Single and Combined Substitutions in a Helical Minibinder Against the N-Terminal Domain of DsbD

The target was the N-terminal domain of the thiol:disulfide interchange protein DsbD from an Acidobacteriota bacterium. Its binding site poses a mixed chemical problem. Charges of both signs lie close together (R80, K105, R138 and K148 against D79, E144 and E149), loops expose polar backbone, and hydrophobic surface is limited to residues such as L108 and W110. A binder must therefore pair charges, satisfy backbone groups and still bury some nonpolar area. DsbD proteins pass reducing equivalents across the bacterial inner membrane.

Every structure and binding effect described here was computed; nothing was measured.

Target sequence: MMKTFLAAGVLAATAAGADWSAPVEVRHDDQRCVTYRARAAGGYLSVEAVHDEGWHTYAFDNRVRALEKLAGRQSTGIDRPTELKVSGVELDGPWHQSAPKDASKPELLWFTWVFSGRAVFMAKLKGSAAGPVRISIRGQACTESTCKEINATLEVPAPDAGSGAPPAEWSGLIPVR

The binder was a 68-residue minibinder whose contacts came mainly from two helices, called helix 1 and helix 2 below. The modelled complex of the starting design had no reliable placement on the target, so its contacts could not be assigned. It served as the first reference.

Starting binder sequence: QRREILRLLRRAEREYEKAKPKEERARRRARNSDEESEEGDDYYRYAEYELDRLERQIELLRRMLREQ

A model of the two together, with the target as the first chain:
């Protein structure tokens, strides 16, 4: 009776990745706005942003997108983009982001692209890291009436040398411009 | 239309009031430094940029409100 297999358990334990980091919540007073987690697995660094209802953050390339739409006209405002800075490992190419939703109000010369609900950001790693990877997150989270500045730091353990297929979500992400 | 302009204006005014003391503190720190710091210069320029952006936003929204 040796049909019961440790292989499924072992493969799950060795599958392409470490667990997600402890979540970091951005809060405005007692209200949670957005929660970030990070993971380094399979040669990819991933960041998840989960937005509470009514809260949103902005595309990494929100400024570039807005300036293109404005075409030299004066804006009513350009919302602060999400910015990720990574230390402890090198990236191979740009961040890729969930497709942001166009939330522009063209009649007000306000062009903006948002994340709401769950958004994912990924970058390829250029090798392994000797120690923990740190991710500094800057930007703003807003509702219709208020904004909260984002200043968060995530830490993940040093990733193993990655050599797997991209995570399933990778193909649905678009490169940051 | 008018309701949206008012909502955006009120939000921008709140953000301006939050940004104003941050820019003042950043400007004071930049003046007191004996040496250029890339981090300090970037922080001050960001704070100054943010304040200028909000001022322009508020001016435009007020103008649009008058035009109805």
């Amino acid at each position: 009776m040796m049909k019961t297999f440790l292989a499924a358990g072992v493969l799950a334990a060795t599958a392409a990745g470490a667990d997600w980091s402890a979540p970091v919540e951005v809060r405005h007073d007692d209200q949670r706005c957005v929660t970030y987690r990070a993971r380094a697995a399979g040669g990819y660094l991933s960041v998840e942003a989960v937005h509470d209802e009514g809260w949103h953050t902005y595309a990494f390339d929100n400024r570039v997108r807005a300036l293109e739409k404005l075409a030299g006209r004066q804006s009513t405002g350009i919302d602060r983009p999400t910015e990720l800075k990574v230390s402890g490992v090198e990236l191979d190419g740009p961040w890729h982001q969930s497709a942001p939703k166009d939330a522009s109000k063209p009649e007000l010369l306000w062009f903006t692209w948002v994340f709401s609900g769950r958004a994912v950001f990924m970058a390829k790693l250029k090798g392994s890291a000797a120690g923990p990877v740190r991710i500094s997150i800057r930007g703003q989270a807003c509702t219709e009436s208020t904004c909260k500045e984002i200043n968060a730091t995530l830490e993940v353990p040093a990733p193993d040398a990655g050599s797997g297929a991209p995570p399933a979500e990778w193909s649905g992400l678009i490169p940051v411009r | 239309q008018r309701r949206e302009i008012l909502r955006l204006l009120r939000r921008a005014e709140r953000e301006y009031e939050k940004a104003k003391p941050k820019e003042e503190r950043a400007r004071r720190r930049a003046r007191n430094s004996d040496e250029e710091s890339e981090e300090g210069d970037d922080y001050y320029r960001y704070a100054e940029y943010e304040l200028d952006r909000l001022e322009r936003q508020i001016e435009l929204l007020r103008r649009m409100l008058r035009e109805q």

The first design carried Y43W, in helix 2. It was predicted to stick to the target about as well as the reference, which was retained. The substitution exchanged one large aromatic side chain for another. Neither model placed residue 43 reliably against the target, so the contacts offered no explanation.

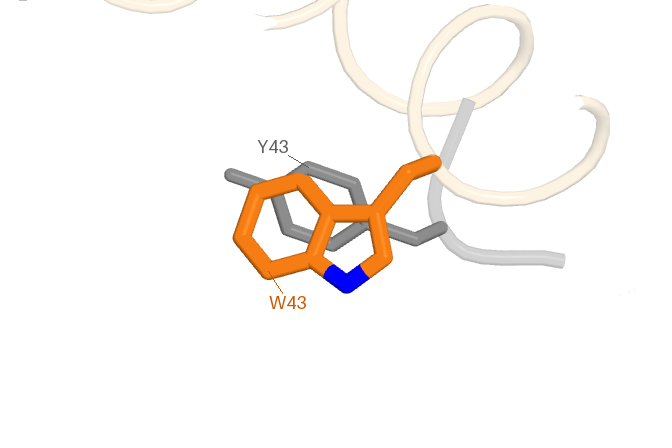
Close-up of Y43W, with the old side chain in gray and the new one in orange; no target residue (blue) is close enough to be drawn. Here and below, any dashes link polar atoms that lie close in one sampled model; a bond that most other predictions lack is treated as absent in the text.

The next design combined R7I, R11M and E15L in helix 1 with Y46I in helix 2. Scored against the reference, the combination had a predicted verdict of detrimental, and the reference stood. Three charged side chains and a tyrosine had become hydrophobic. With no dependable pose before or after, the loss could not be traced to a contact or to any one substitution.

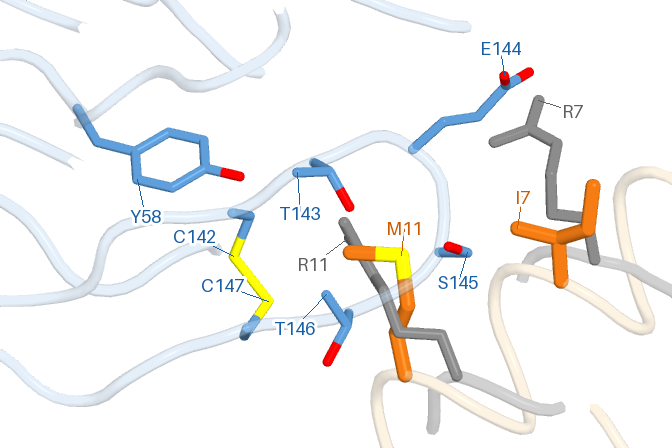
Close-up of R7I and R11M in the binder, with target residues Y58, C142, T143, E144, S145, T146 and C147.

Q57S, in helix 2, was then tested alone. Carrying it, the complex was predicted to be more stable than the reference, and this design became the new reference. The side chain of S57 was modelled in a hydrogen bond to the backbone of the target's T76, whereas Q57 had no assignable contact. A plausible reason is that the small hydroxyl side chain suited a close approach to the loop.

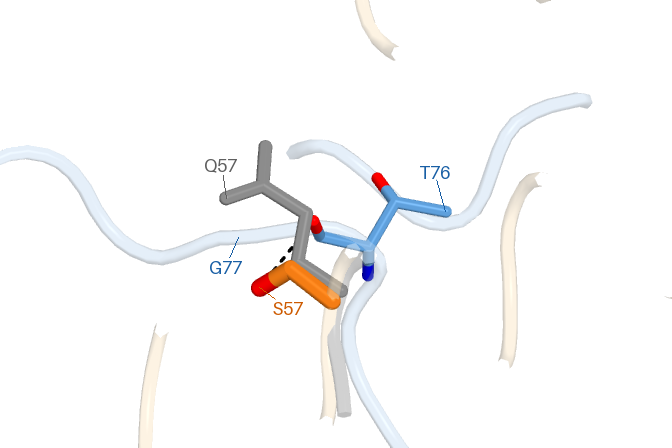
Close-up of Q57S in the binder, with target residues T76 and G77.

A further design carried E4D and R14Y in helix 1 and R53W and L60W in helix 2. With all four in place, predicted binding fell, and the reference was kept. In the reference, binder E4 lay against K105, R14 hydrogen-bonded to the backbone of S145, L60 packed against Q74, S75 and T76, and R53 made only slight contact with I78. None of these could be confirmed in the variant. Tryptophan's bulk may have been hard to fit at position 60, but the four effects could not be separated.

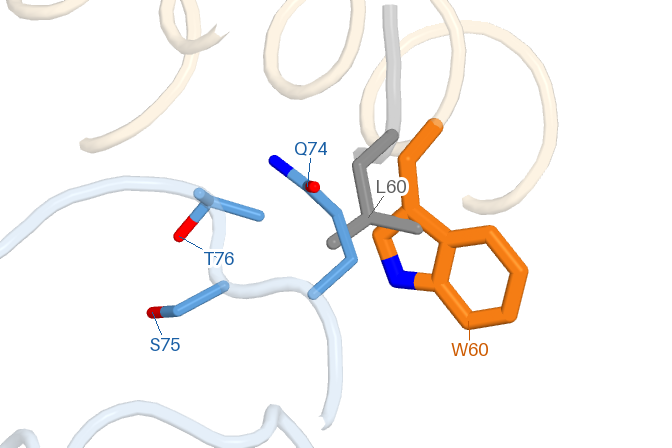
Close-up of L60W in the binder, with target residues Q74, S75 and T76.

E4A, R14E and E15H, in helix 1, were combined with R63L, in helix 2. The resulting binder was predicted to stick to the target less well than the reference, which did not change. Before substitution, E4 packed against K105, the side chains of R14 and E15 hydrogen-bonded to the backbone of S145 and C147 respectively, and R63 just reached Q74. The variant had no reliable pose. Alanine cannot offer K105 a negative charge, which may have contributed, although no single substitution could be blamed.

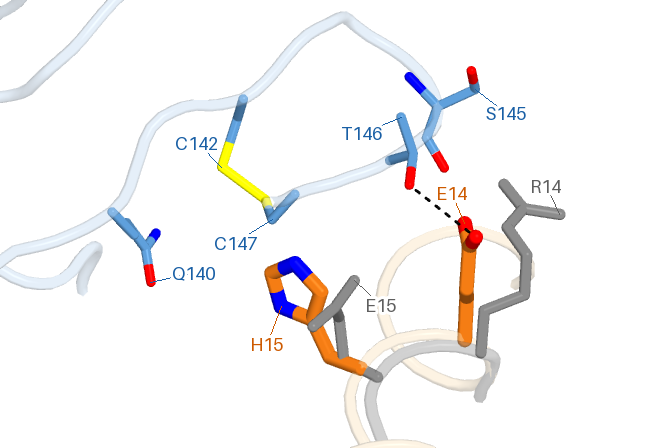
Close-up of R14E and E15H in the binder, with target residues Q140, C142, S145, T146 and C147.

The following design brought together R11A and E15K in helix 1 and Y46H and R53I in helix 2. Its computed verdict was strongly detrimental, so the reference was carried on. In the reference, R11 formed a salt bridge with D79 and packed against S145 and C147, E15 hydrogen-bonded to the backbone of C147, and Y46 contacted R80 through both packing and a hydrogen bond. R53 touched I78 only lightly. No trustworthy pose remained afterward. Alanine is uncharged and could not have kept the salt bridge to D79, a likely but unisolated part of the loss.

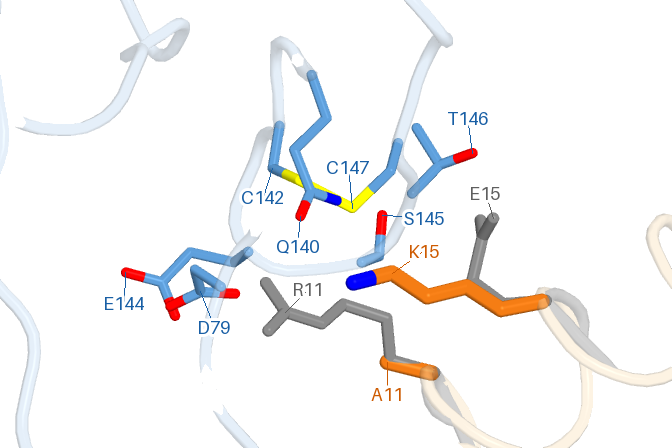
Close-up of R11A and E15K, with the variant laid onto the earlier design's pose, and target residues D79, Q140, C142, E144, S145, T146 and C147.

R7Q, in helix 1, was grouped with Y49F, R63Y and M64A, in helix 2. Carrying these, the complex was predicted to be far less stable than the reference, which remained in use. Binder R7 had formed a salt bridge with E144 and a hydrogen bond to that residue's backbone, despite the like charge of nearby K105. M64 had packed against T76 and L108, while Y49 and R63 had only marginal contacts, with the target's R63 and Q74 respectively. The variant's pose was unreliable. Loss of charge at position 7 and of nonpolar bulk at position 64 may both have mattered, but their shares were unknown.

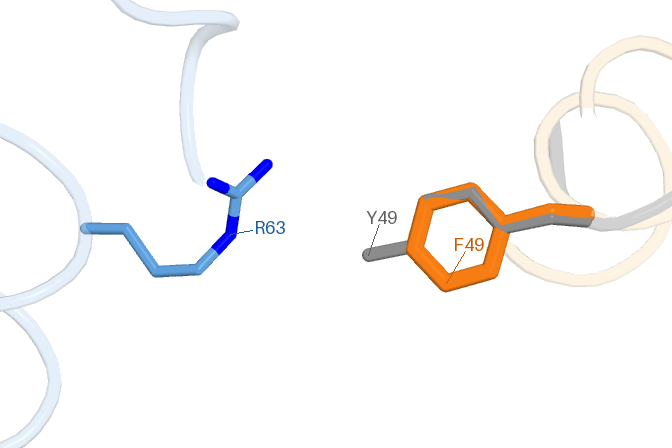
Close-up of Y49F, with the variant laid onto the earlier design's pose, and target residue R63.

Another four-part design joined Q1V, at the loop-like N-terminus, and R7K, in helix 1, to Y49D and L60S, in helix 2. With them in place, predicted binding rose by a large margin, and this design became the reference. K7 kept the salt bridge with E144 but not the other contacts of R7. S60 retained packing on T76 and gained a side-chain hydrogen bond to the backbone of S75, giving up contact with Q74. V1 made only light contact with E107 and L108, and D49 had no steady contact. Elsewhere, R11 newly packed against C142 and T146, and E15 exchanged the backbone of C147 for a hydrogen bond to Q140. A small polar side chain at position 60 plausibly suited the polar loop, but the gain belonged to the combination.

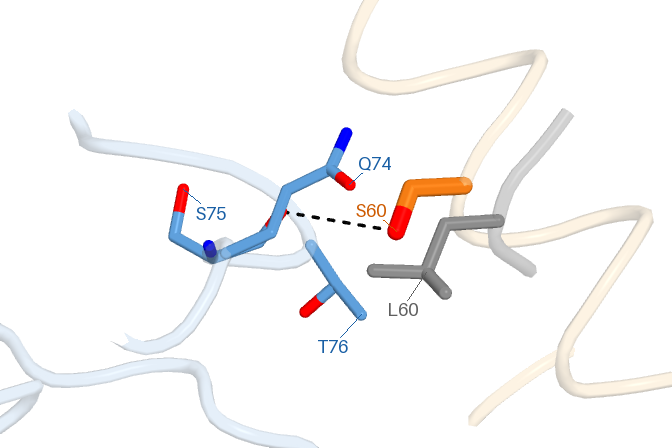
Close-up of L60S in the binder, with target residues Q74, S75 and T76.

S57N, in helix 2, was examined alone. This binder was predicted to stick to the target far less well than the reference, which stayed in place. S57's hydrogen bond to the backbone of T76 was replaced by faint contacts with T76, G77 and I78. The hydrogen bonds from E15 to Q140 and from S60 to the backbone of S75 also disappeared. L61 gained packing on W110, while K22 came near the like-charged K148. Since asparagine is also polar, its larger size is the likelier reason for the poor fit.

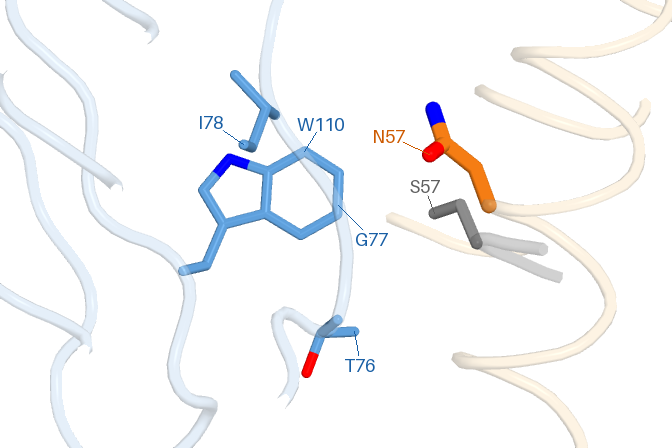
Close-up of S57N in the binder, with target residues T76, G77, I78 and W110.

R11E, in helix 1, was next combined with E50W, S60L and M64F, in helix 2. On scoring, the predicted verdict was strongly detrimental, and the reference persisted. R11 had bridged to D79, hydrogen-bonded to the backbone of T143 and packed against C142, S145, T146 and C147. E50 had paired with R80, S60 had bonded to the backbone of S75, and M64 had packed on T76 and L108. None of this was recovered in a reliable pose. Glutamate at position 11 would have placed like charge near D79, a probable contributor among four inseparable changes.

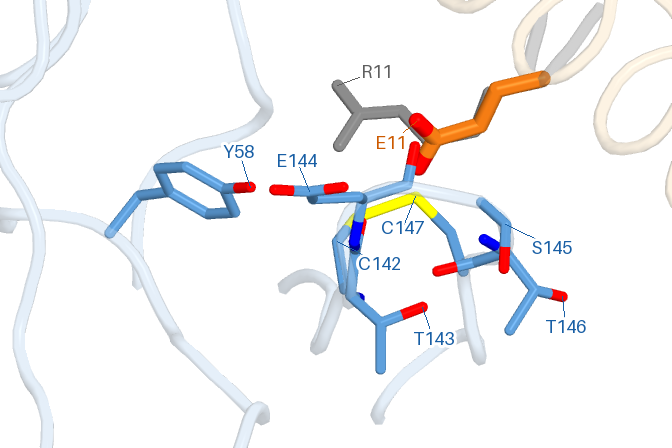
Close-up of R11E, with the variant laid onto the earlier design's pose, and target residues Y58, C142, T143, E144, S145, T146 and C147.

R11Q and E15R, in helix 1, were paired with Y43F and S60M, in helix 2. Carrying all four, the complex was predicted to be much less stable than the reference, which was again retained. The reference contacts of R11 were those just described. E15 had bonded to Q140 and packed on C147, S60 had contacted S75 and T76, and Y43 had only grazed R138 and N151. The new pose was not dependable. Glutamine is polar but uncharged, so it could not have preserved the salt bridge to D79; the other substitutions may have contributed as well.

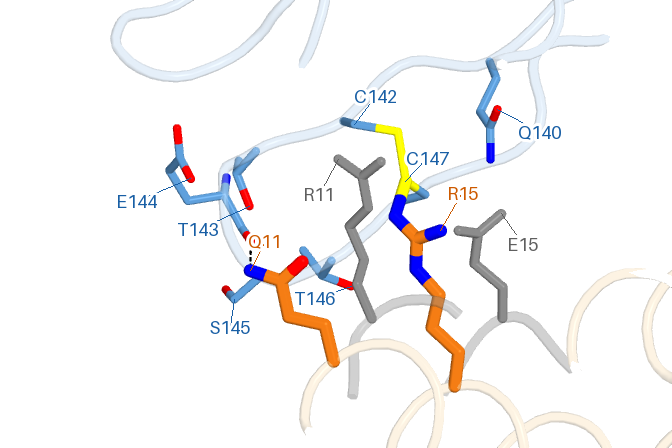
Close-up of R11Q and E15R in the binder, with target residues Q140, C142, T143, E144, S145, T146 and C147.

The next combination comprised K7R and E15S in helix 1 and Y43W and R56H in helix 2. With these present, predicted binding rose, and the design became the reference. R7 kept the salt bridge with E144 and regained the hydrogen bond to its backbone, again near K105. W43 packed on N151, and H56 packed on Q74 and hydrogen-bonded to the backbone of S75, where R56 had made no steady contact. In exchange, S60 lost its bond to S75, and S15 only lightly touched C147. E4 now packed on K105, D42 formed a salt bridge with R138, and Y46 shifted to a hydrogen bond from its own backbone to R80. The new aromatic contacts may have helped, but no single substitution could be credited.

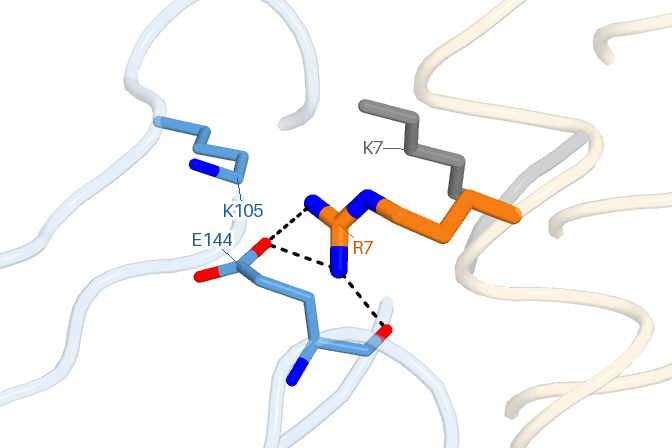
Close-up of K7R in the binder, with target residues K105 and E144.

R53Y, in helix 2, was tested by itself. The binder was predicted to stick to the target less well than the reference, which was unchanged. R53 had hydrogen-bonded to Q140 and to the backbone of I78, despite lying near the like-charged R80. Y53 had no steady contact. W43 gained packing on R138, but S57 lost its packing on W110. The likely reason is that tyrosine did not replace the polar contacts of arginine.

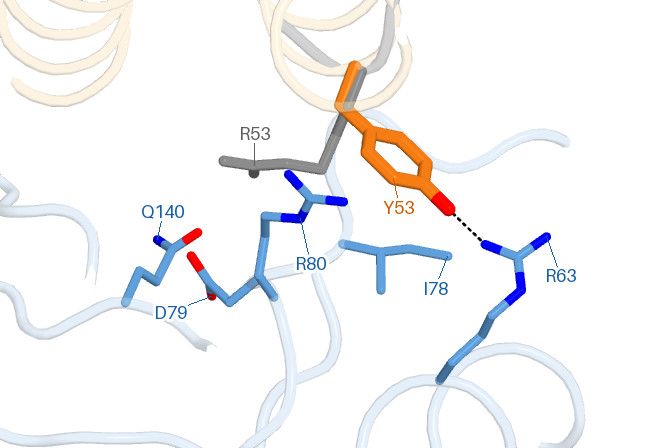
Close-up of R53Y in the binder, with target residues R63, I78, D79, R80 and Q140.

Y46F, also in helix 2, came as another single substitution. Its computed verdict was detrimental, and the reference was preserved. F46 still packed against R80 and R138. Missing were the tyrosine side chain's hydrogen bond to the backbone of G139 and the hydrogen bond from the binder's own backbone to R80. Because the two residues differ only by a hydroxyl group, loss of that polar group is the natural inference.

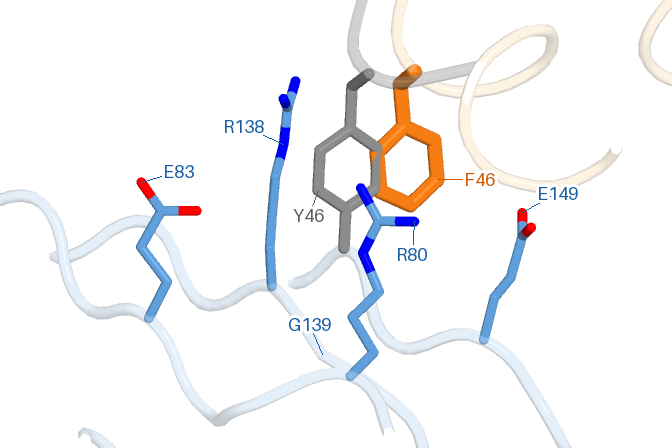
Close-up of Y46F in the binder, with target residues R80, E83, R138, G139 and E149.

R11A, in helix 1, was assembled with Y46W, H56L and S57A, in helix 2. Carrying them, the complex was predicted to be far less stable than the reference, which was kept. The reference had R11 paired with D79, Y46 bonded to the backbone of G139, H56 bonded to the backbone of S75, and S57 bonded to the backbone of T76 while packing on W110. No reliable pose replaced this arrangement. Alanine and leucine side chains cannot form hydrogen bonds, which may explain part of the loss, though the substitutions were not separated.

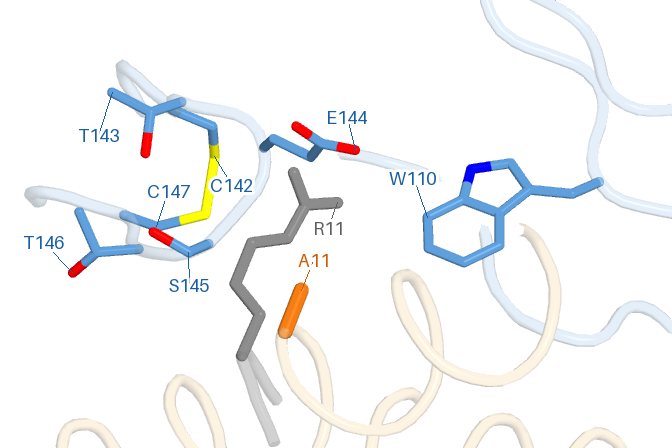
Close-up of R11A in the binder, with target residues W110, C142, T143, E144, S145, T146 and C147.

I5L and L8F, in helix 1, were combined with Y46R and E50M, in helix 2. With the four in place, predicted binding fell sharply, and the reference was not replaced. I5 had packed on L108, L8 on W110, and Y46 on R80 and R138, while E50 had formed a salt bridge with R80. The variant's pose was unreliable. Arginine at position 46 would have added positive charge beside R80 and R138 just as methionine removed the negative charge at position 50, a likely source of strain. The effects of I5L and L8F remained unresolved.

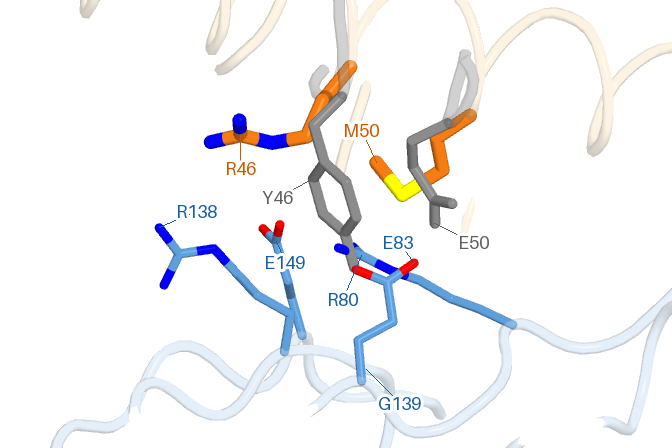
Close-up of Y46R and E50M in the binder, with target residues R80, E83, R138, G139 and E149.

The best design overall was the one that introduced K7R, E15S, Y43W and R56H together. It also retained Q57S, Q1V, Y49D and L60S, and position 7 had returned to its original arginine. Its predicted binding was far better than that of the starting design, and its modelled interface was confident.

Final binder sequence: VRREILRLLRRAERSYEKAKPKEERARRRARNSDEESEEGDDWYRYAEDELDRLEHSIESLRRMLREQ

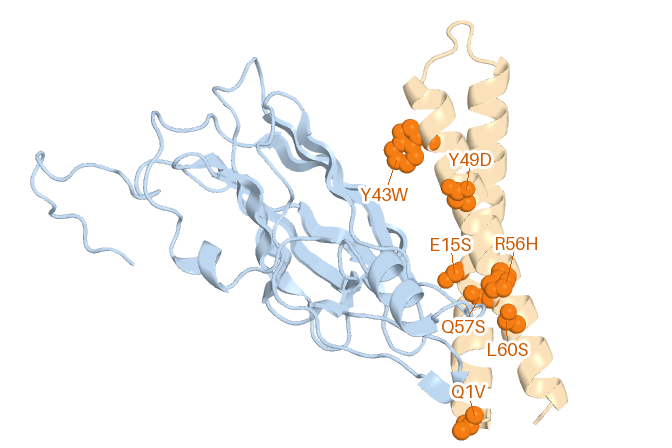
The whole final complex, with the target in pale blue, the binder in pale orange, and the side chains that differ from the start shown as orange spheres.

Taken together, the predictions favored a binder that matched this target's charges and backbone groups while keeping a small nonpolar core. The clearest evidence came from substitutions made alone. Position 57 favored serine, small and polar, over glutamine or asparagine. Position 46 favored tyrosine, whose ring packed near R80 and R138 and whose hydroxyl suited G139; phenylalanine kept only the packing. Position 53 favored arginine over tyrosine.

Other preferences were supported only by combined changes. Arginine at position 11 faced D79, and every design that replaced it was predicted to be worse. At position 7, a positive charge facing E144 appeared in both improved combinations, as lysine and then as arginine, so neither was clearly superior. Negative charge was favored at positions 4 and 50, facing K105 and R80, and in the final model D42 paired with R138. Serine at position 60 and histidine at position 56 suited the Q74 to T76 loop. Tryptophan at position 43 was neutral alone in the starting design and later arrived within an improved group. Position 15 tolerated serine in that same group, so its original glutamate was not shown to be essential.

Nonpolar side chains were best supported at positions 5, 8 and 64, against L108, W110 and T76, though their replacements were never tested singly. The predictions advised against neutral or negative side chains at position 11, added positive charge at position 46, and bulky side chains at positions 57 and 60, with the cautions about positions 11, 46 and 60 resting on combined substitutions.